Editing a minibinder against restriction endonuclease subunit S

The target is bacterial restriction endonuclease subunit S, possibly just one domain of it.

Target sequence: MNKLKRHNFCLLKDIVTIKKSIEPGSDSYDTEGLPFIRVADYDKNGISKPAKYLSEKFYNENQTLLKNLMPKKNTILFSKDGSIGIAYLLTEDLYGITSGAILHLDIKNKKEILPEYITLVLNSAAVKMQAERDTGGSIIQHWQLTAIENIIIPVVPIAIQREIAELINMSFTLKAESKALLEKAKKLVEDEIEK

Starting binder: SRQEILIEMRDIIDEILEIIKDDDFDAERVFELVRQLIAYAAEVGMSRARGLFKQALKVLKAYHPPWKKINAFQEEYLN

Folding the sequences together gives this model.
């Protein structure tokens, strides 16, 4: 509470545009095709291999719509159903479609709000508490779009946001590098075991 | 035996990979485990693996200060 007195605040709807995706019918699915990303297929750290794909037939019949729905680099994925309140900032264009449980957030003015900063805020304990209050702790969690639009966002000076964004990008890069080095060393050790 | 050391090395790598899934991982535990891998790699004569572990230790030590600053920001301003 006292820390919130140190910054300006805005509503989420004032700083991002919010775009819904689609809910295709089950007859649109196939074992291969255009990736279909559900809430279970991503978290704050990235997108995993999906369990479902949209068929070539469905893609061909809906090309313009689907191409327009594929989110781009710097779009923030934000879940409103199931495991709600999971924010992930796209670091590259997504070749795929997200379910209707996942909102696409795009920053209106990057001079005022950095996507790394807002992604960190959306994953914060404060926003998680707002989500829990809005859904009443139901087993079937659904977060109303109007409640999401009214999420209260602290807006710190842009210089502080840049510092945080640099730290976030550095942290992701270094963690990915350390994991890659350890996996490479693991391969060498496994090969030696097999000799 | 050399084979027992190699199996232990694989198990330690897997333990580290599991621990670092959390951004707020126990840094001192991870550093200790990587140092043990460096020693084991030297013992079994795996110089390239030893080099990779040394690089990983350097990178993991560099990772931790940026994360601590992010976490401190969250605690002060967002929580």
């Amino acid at each position: 509470m006292n820390k919130l007195k140190r910054h300006n605040f805005c509503l989420l709807k004032d700083i991002v545009t919010i775009k819904k995706s689609i809910e295709p019918g089950s007859d649109s699915y196939d074992t291969e095709g255009l990736p279909f990303i559900r809430v279970a297929d991503y978290d704050k750290n990235g997108i995993s291999k999906p369990a479902k794909y949209l068929s070539e037939k469905f893609y061909n019949e809906n090309q313009t719509l689907l191409k327009n729905l594929m989110p781009k680099k710097n779009t923030i994925l934000f879940s409103k159903d199931g495991s709600i309140g999971i924010a992930y900032l796209l670091t590259e264009d997504l070749y795929g479609i997200t379910s209707g449980a996942i909102l696409h957030l795009d920053i209106k003015n990057k001079k005022e709000i950095l996507p790394e900063y807002i992604t960190l805020v959306l994953n914060s304990a404060a926003v998680k508490m707002q989500a829990e209050r809005d859904t009443g702790g139901s087993i079937i969690q659904h977060w109303q779009l109007t409640a999401i639009e009214n999420i209260i966002i602290p807006v710190v000076p842009i210089a502080i946001q840049r510092e945080i964004a640099e730290l976030i990008n550095m942290s992701f890069t270094l963690k990915a590098e350390s994991k890659a080095l350890l996996e490479k060393a693991k391969k060498l050790v496994e090969d030696e075991i097999e000799k | 035996s050399r084979q027992e050391i190699l199996i232990e090395m694989r198990d330690i790598i897997d333990e580290i990979l599991e621990i670092i899934k959390d951004d707020d991982f126990d840094a001192e535990r991870v550093f200790e485990l990587v140092r043990q891998l460096i020693a084991y790699a030297a013992e079994v004569g795996m110089s390239r693996a030893r080099g990779l572990f040394k690089q990983a230790l350097k990178v993991l030590k560099a990772y931790h200060p940026p994360w601590k600053k992010i976490n401190a920001f969250q605690e002060e301003y967002l929580n």

All the structures and binding effects here come from computation, not from measurement.

Mutant 1. With D22E+L78V in place, the binder is predicted to match the running best, which so far is the starting design. Near the end of binder helix 3, Leu78 lies against the target's Leu120, Val121 and Ser124, while the smaller valine reaches only Val121. In the binder's loop, Asp22 has no stable partner and Glu22 only grazes the target's Lys175. Some lost coverage at position 78 appears tolerable. Neither edit is kept.

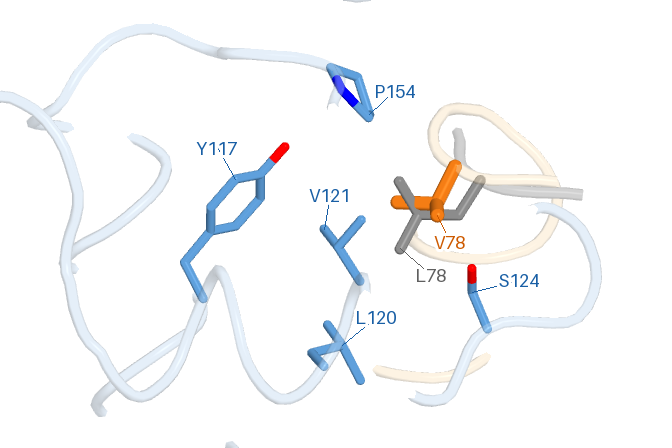
L78V beside target Leu120, Val121 and Ser124, with the old side chain in gray, the new one in orange and target residues in blue. The close-ups each come from a single predicted structure, whose polar contacts are dashed; a bond that most other predictions lack is treated as absent in the text.

Mutant 2. It seems that D23M+P66I, when placed in the running best, is favorable to predicted binding. In binder helix 3, Pro66 touches only the target's Met170, whereas isoleucine also reaches Leu167 and Ser171. Added nonpolar contact and the removal of a helix-straining proline could both help. The loop edit trades Asp23's salt bridge to target Lys175 for a backbone hydrogen bond to target Asn45. Both edits carry forward, with their separate effects unknown.

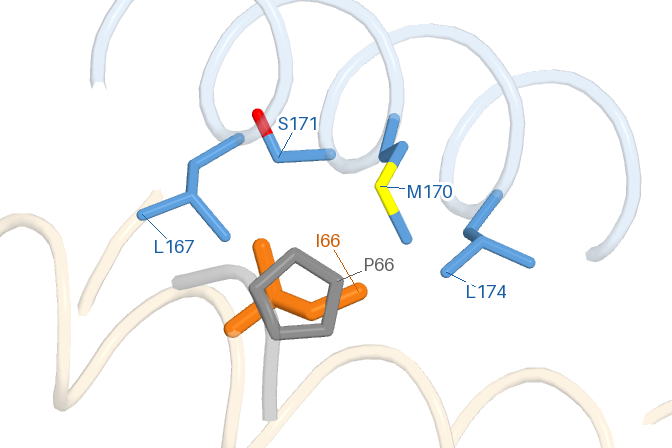
P66I with target Leu167, Met170, Ser171 and Leu174.

Mutant 3. Once the L6H+I16Y variant is adopted, the binder is expected to bind the target much as before. Both edits are in binder helix 1. His6 keeps leucine's contacts with target Glu192 and Ile193. Ile16 only brushes target Leu182, while tyrosine rests against it and hydrogen-bonds to target Ser178. The binder's Arg2 loses its salt bridge to target Glu192, which may offset that gain. The running best stands.

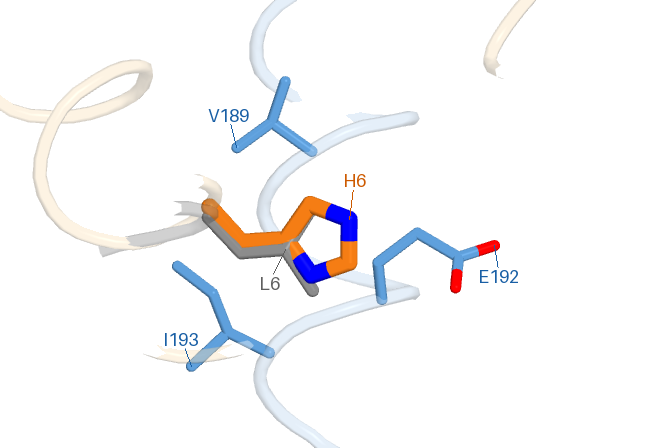
L6H with target Val189, Glu192 and Ile193.

Mutant 4. F53L+Y63F+L78E on the target: probable impairment, going by the prediction. All three are in binder helix 3. Leu53 keeps phenylalanine's contact with target Ala185 but loses Leu182, and Phe63 loses tyrosine's contact with target Lys175. Glu78 leaves target Leu120 and Val121 for Ser124 and Ala125, hydrogen-bonding to the latter's backbone. The binder's Phe73 also comes away from target Tyr117 and Leu120. Thinner hydrophobic coverage is a plausible cause, though no single edit can be blamed, and all are dropped.

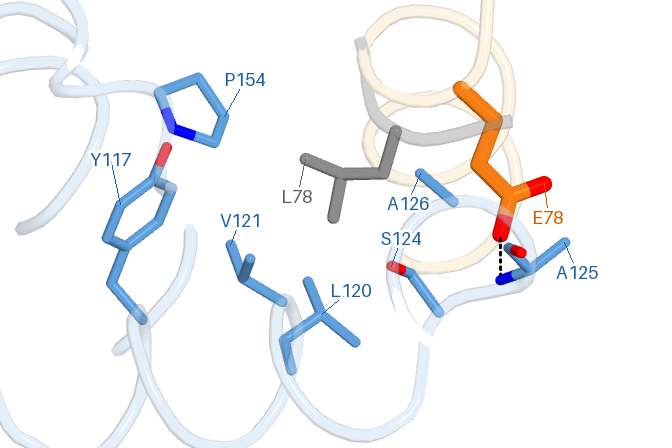
L78E with target Leu120, Val121, Ser124 and Ala125.

Mutant 5. Note on L52F+Q74M: predicted binding stays put. In binder helix 3, Phe52 retains leucine's contacts with target Lys184 and Ala185 and extends to Leu188. Met74 sits against target Leu120, just as glutamine does. Both sites seem to accept a larger or greasier side chain without rewarding it, and the pair is left behind.

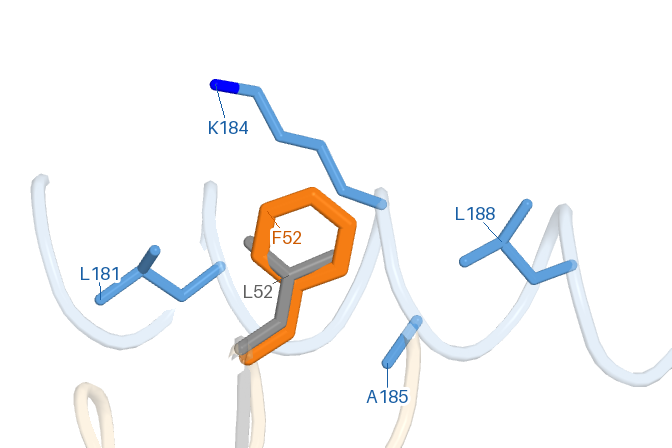
L52F with target Lys184, Ala185 and Leu188.

Mutant 6. With M23D+Y77N in place, the binder outperforms the running best in the prediction. The binder's loop gets its original Asp23 back, exchanging the hydrogen bond to target Asn45 for salt bridges with target Lys44 and Lys175, a natural match for an acid. Late in binder helix 3, Tyr77 leans on target Val156, while asparagine lies against target His7 and hydrogen-bonds to it through backbone. Either edit could be responsible. Both are kept, so the running best is now the start with P66I+Y77N.

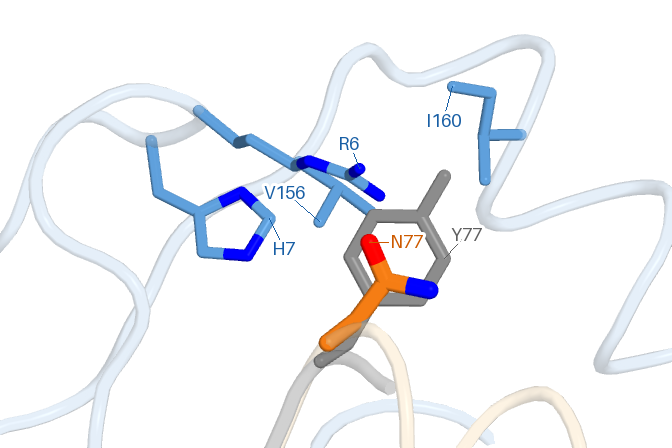
Y77N with target His7, Val156 and Ile160.

Mutant 7. It seems that I13D+F73M, when placed in the running best, is unfavorable to modelled binding. In binder helix 3, Phe73 spans a hydrophobic patch made of target Tyr117, Leu120, Val156, Ile160 and Ile164. Methionine holds only Ile164 from that patch and shifts toward Glu163. In binder helix 1, Asp13 keeps isoleucine's contacts with target Leu182 and Lys186 and hydrogen-bonds to the Lys186 backbone, but puts a charge against a leucine. Both changes could be costly, and neither is kept.

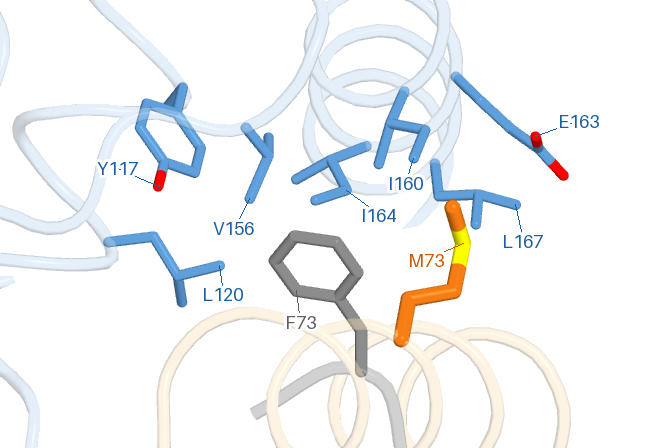
F73M with target Tyr117, Leu120, Val156, Ile160, Glu163 and Ile164.

Mutant 8. Once the Q3M+D14A variant is adopted, the binder's predicted hold on the target is about the same. In binder helix 1, Met3 still touches target Ile193 but lacks glutamine's hydrogen bond to its backbone. Ala14 gives up aspartate's salt bridge with target Lys186 and finds no replacement. These polar links may be worth little because water competes for them. The running best is unchanged.

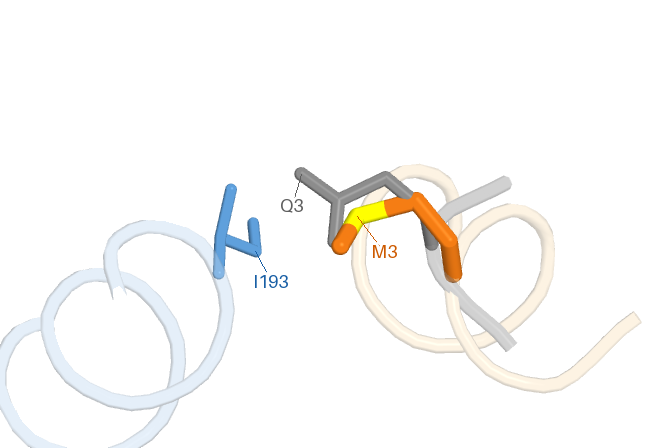
Q3M with target Ile193.

Mutant 9. L6K+E76D on the target: probably a wash, as modelled. Lys6 in binder helix 1 keeps leucine's contacts with target Glu192 and Ile193 and forms a salt bridge with Glu192. The binder's Arg2 loses its own bridge to that glutamate, so one partner appears simply to replace another. In binder helix 3, shortening Glu76 to aspartate removes a salt bridge with the target's Arg6. The edits are not taken up.

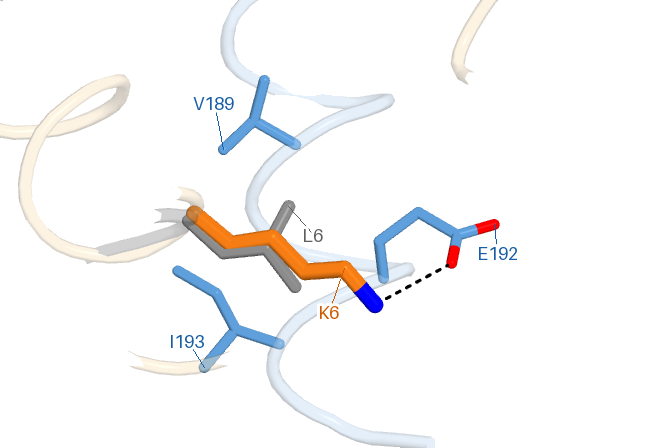
L6K with target Val189, Glu192 and Ile193.

Mutant 10. Note on L17E+F73L+N79L: predicted binding goes down. Leu73, like the earlier methionine, touches only target Glu163 and Ile164, leaving most of phenylalanine's patch. In binder helix 1, Leu17 lies along target Lys179, Leu182 and Glu183. Glutamate gives up that fit and bridges to target Lys186, while sitting near the like-charged Glu183. At the binder's tail, Leu79 swaps asparagine's hold on target Ala125 for a backbone hydrogen bond to target His7. Lost nonpolar contact and repulsion may both contribute, and the set is discarded.

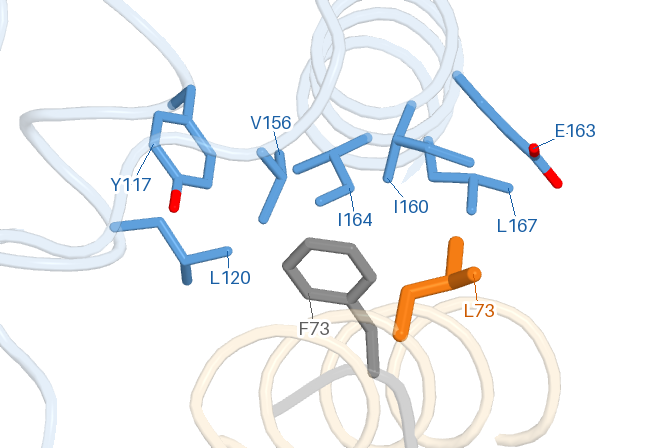
F73L with target Tyr117, Leu120, Val156, Ile160, Glu163 and Ile164.

Mutant 11. With R48K+L78M in place, the binder is computed to be level with the running best. In binder helix 3, Lys48 touches target Leu188 as arginine does, without the close approach to the like-charged target Lys184. Met78 preserves leucine's contacts with target Tyr117, Leu120 and Val121 and adds Ser124. These swaps conserve charge and hydrophobicity, which probably explains the small effect. Neither carries forward.

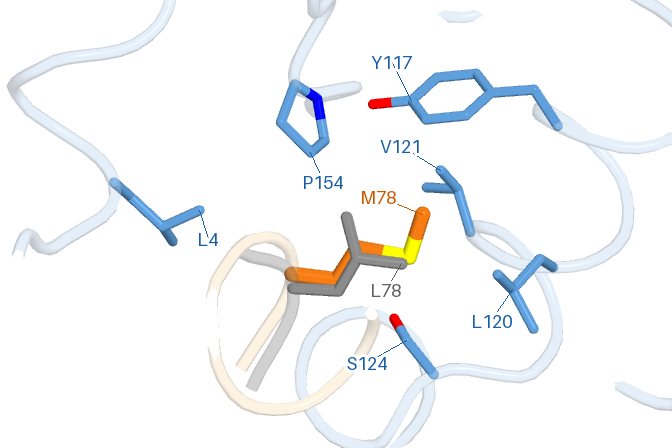
L78M with target Tyr117, Leu120, Val121 and Ser124.

Mutant 12. It seems that M46L+Y63H, when placed in the running best, is inconsequential for predicted binding. In the loop before binder helix 3, Leu46 keeps methionine's contacts with target Val189 and Glu192 but loses Leu188. Within the helix, His63 covers target Ser171, Leu174 and Lys175 as tyrosine does, and adds a hydrogen bond to Ser171. Another polar ring can apparently fill this spot. The running best stays.

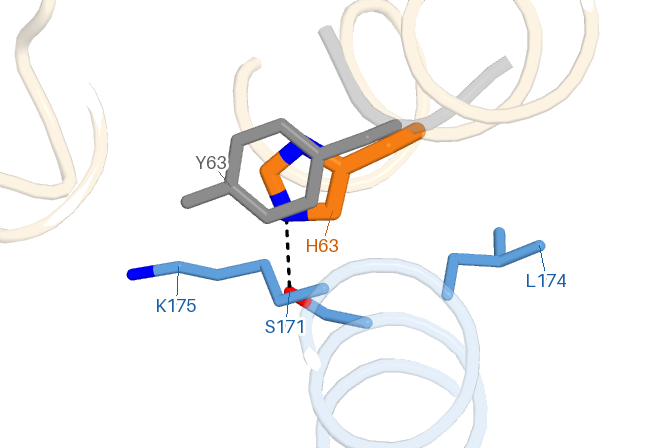
Y63H with target Ser171, Leu174 and Lys175.

Mutant 13. Once the L6V+L17Y variant is adopted, the binder should bind about as before, by the prediction. In binder helix 1, Val6 maintains leucine's contacts with target Glu192 and Ile193. Tyr17 stays against target Lys179 and loses Leu182, while hydrogen-bonding to the Lys179 backbone and to Glu183. The new polar links may just balance the lost hydrophobic contact. Neither edit is retained.

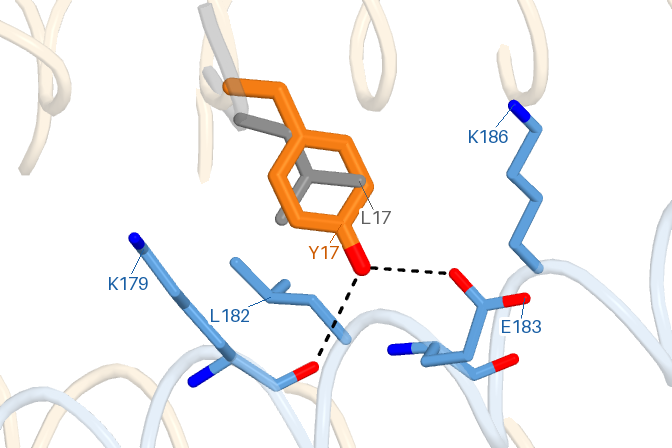
L17Y with target Lys179, Leu182 and Glu183.

Mutant 14. R2W+F73M on the target: a likely impairment in the model. At the start of binder helix 1, tryptophan only skims target Glu192, where arginine makes a salt bridge. Met73 again leaves most of the hydrophobic patch for target Glu163 and Ile164. Mutants 3 and 9 lose the Arg2 bridge with no net penalty, so the missing phenylalanine is the stronger suspect, though it is not tested alone. Both edits are dropped.

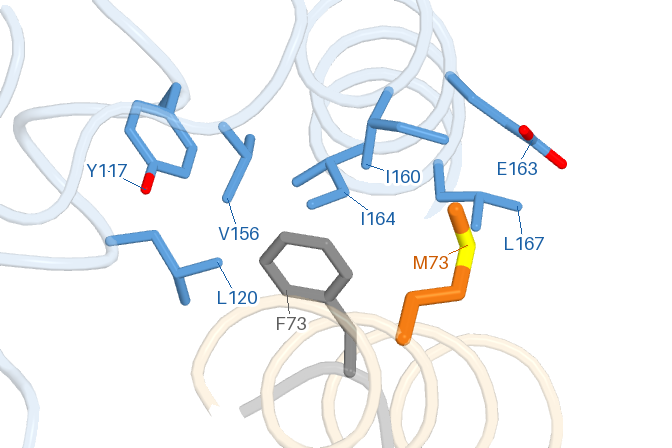
F73M with target Tyr117, Leu120, Val156, Ile160, Glu163 and Ile164.

Mutant 15. Note on L60P+I70K: predicted binding goes down sharply. Both are in binder helix 3. Pro60 loses leucine's contact with target Ser178 and places a residue with no backbone NH in mid-helix, where it is likely to distort the structure. Ile70 nestles among target Leu120, Ile164, Leu167 and Ile168, whereas lysine touches only Leu120, and its charge is a poor match for that greasy surface. Either edit could do serious damage, and both are rejected.

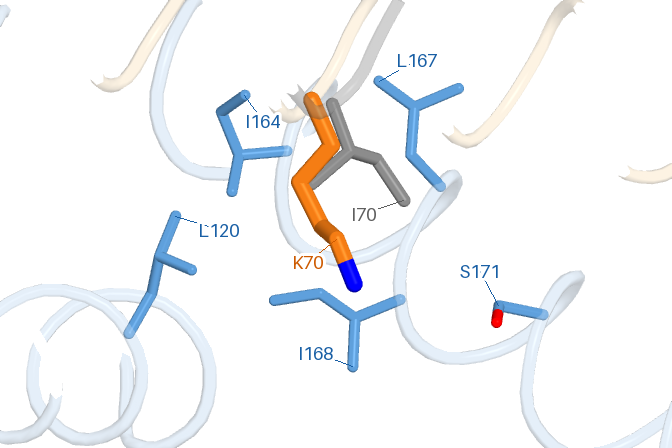
I70K with target Leu120, Ile164, Leu167 and Ile168.

Mutant 16. With Q3R+A62K+W67Q in place, the binder is predicted to outperform the running best. In binder helix 1, Arg3 keeps glutamine's hydrogen bond to the backbone of target Ile193, though it no longer lies against that residue. In binder helix 3, Lys62 touches target Leu174 as alanine does. Trp67 has no lasting target contact, while glutamine hydrogen-bonds to target Ser171. That bond is an appealing explanation, but the credit belongs to the set, and all three edits carry forward.

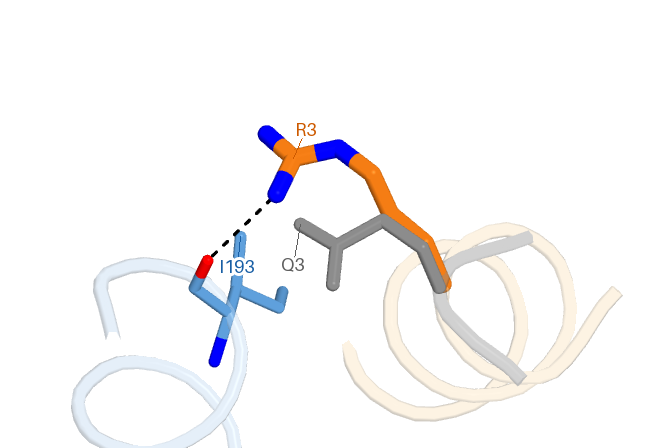
Q3R with target Ile193.

Mutant 17. It seems that R48K+F73L+L78I, when placed in the running best, works against predicted binding. Along binder helix 3, Lys48 keeps arginine's surroundings, target Lys184 and Leu188. Leu73 holds target Leu120 and Ile164 but loses Tyr117 and Ile160. Ile78 keeps target Tyr117 and trades Leu120 and Val121 for Pro154. The binder's Ile70 also loses target Leu120 and Ile164, suggesting that the whole hydrophobic cluster loosens. None of the edits is kept.

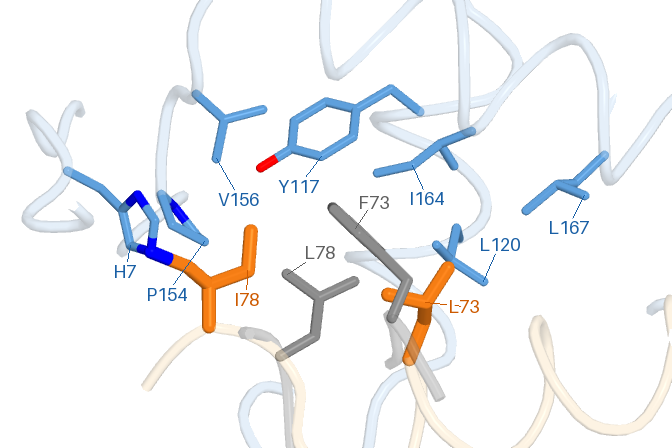
L78I and F73L with target Tyr117, Leu120, Pro154 and Ile164.

Mutant 18. Once the Q67S+I70L variant is adopted, the binder is expected to bind the target more loosely. In binder helix 3, the shorter Ser67 loses glutamine's hydrogen bond to target Ser171. Leu70 still meets target Ile164, Leu167 and Ile168 but misses Leu120. Leucine and isoleucine are the same size, so side-chain shape may matter here, although the lost hydrogen bond could equally explain the drop. The pair is set aside.

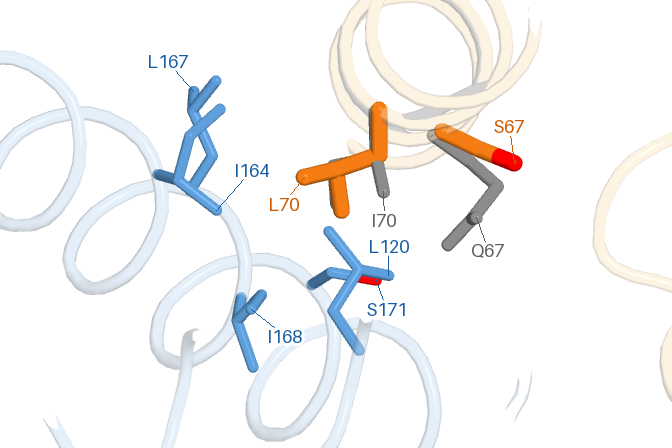
I70L and Q67S with target Leu120, Ile164, Leu167, Ile168 and Ser171.

The best design overall is mutant 16, which is the starting binder with Q3R+A62K+P66I+W67Q+Y77N. It is predicted to bind far better than the start, and its interface is modelled with confidence.

Final binder: SRREILIEMRDIIDEILEIIKDDDFDAERVFELVRQLIAYAAEVGMSRARGLFKQALKVLKKYHPIQKKINAFQEENLN

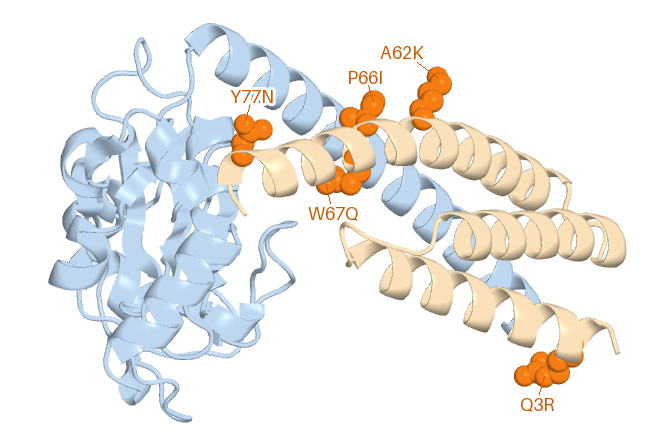
The whole final complex, with the target in pale blue, the binder in pale orange and the side chains that differ from the start as orange spheres.

So what does this target want? The predictions favor a binder whose helix 3 covers the hydrophobic surface around target Tyr117, Leu120, Ile160, Ile164, Leu167 and Ile168. On the binder, that means an aromatic Phe73 and a branched, nonpolar Ile70. Every mutant replacing either one fares worse, though always with other edits alongside. Binder position 78 seems to accept leucine, methionine or valine, while glutamate and isoleucine appear only in weaker combinations.

The favored combinations also give the binder a hydrophobic Ile66 against target Leu167 and Met170, a polar Gln67 long enough to reach target Ser171, and Asn77, Arg3 and Lys62, none of them tested alone. Binder Asp23 suits the nearby target lysines, although methionine there is also part of an improvement. Around target Leu182, the predictions support keeping the binder's nonpolar Ile13, Leu17 and Phe53, with tyrosine tolerated at 17. Binder position 6 is permissive, and the salt bridges from binder Asp14 and Glu76 look dispensable.

The predictions argue against proline in the middle of helix 3, charges facing the target's hydrophobic side chains, and replacing Phe73 with a smaller or more flexible residue. In these mutants, an extra hydrogen bond or salt bridge does not make up for uncovering the main hydrophobic patch.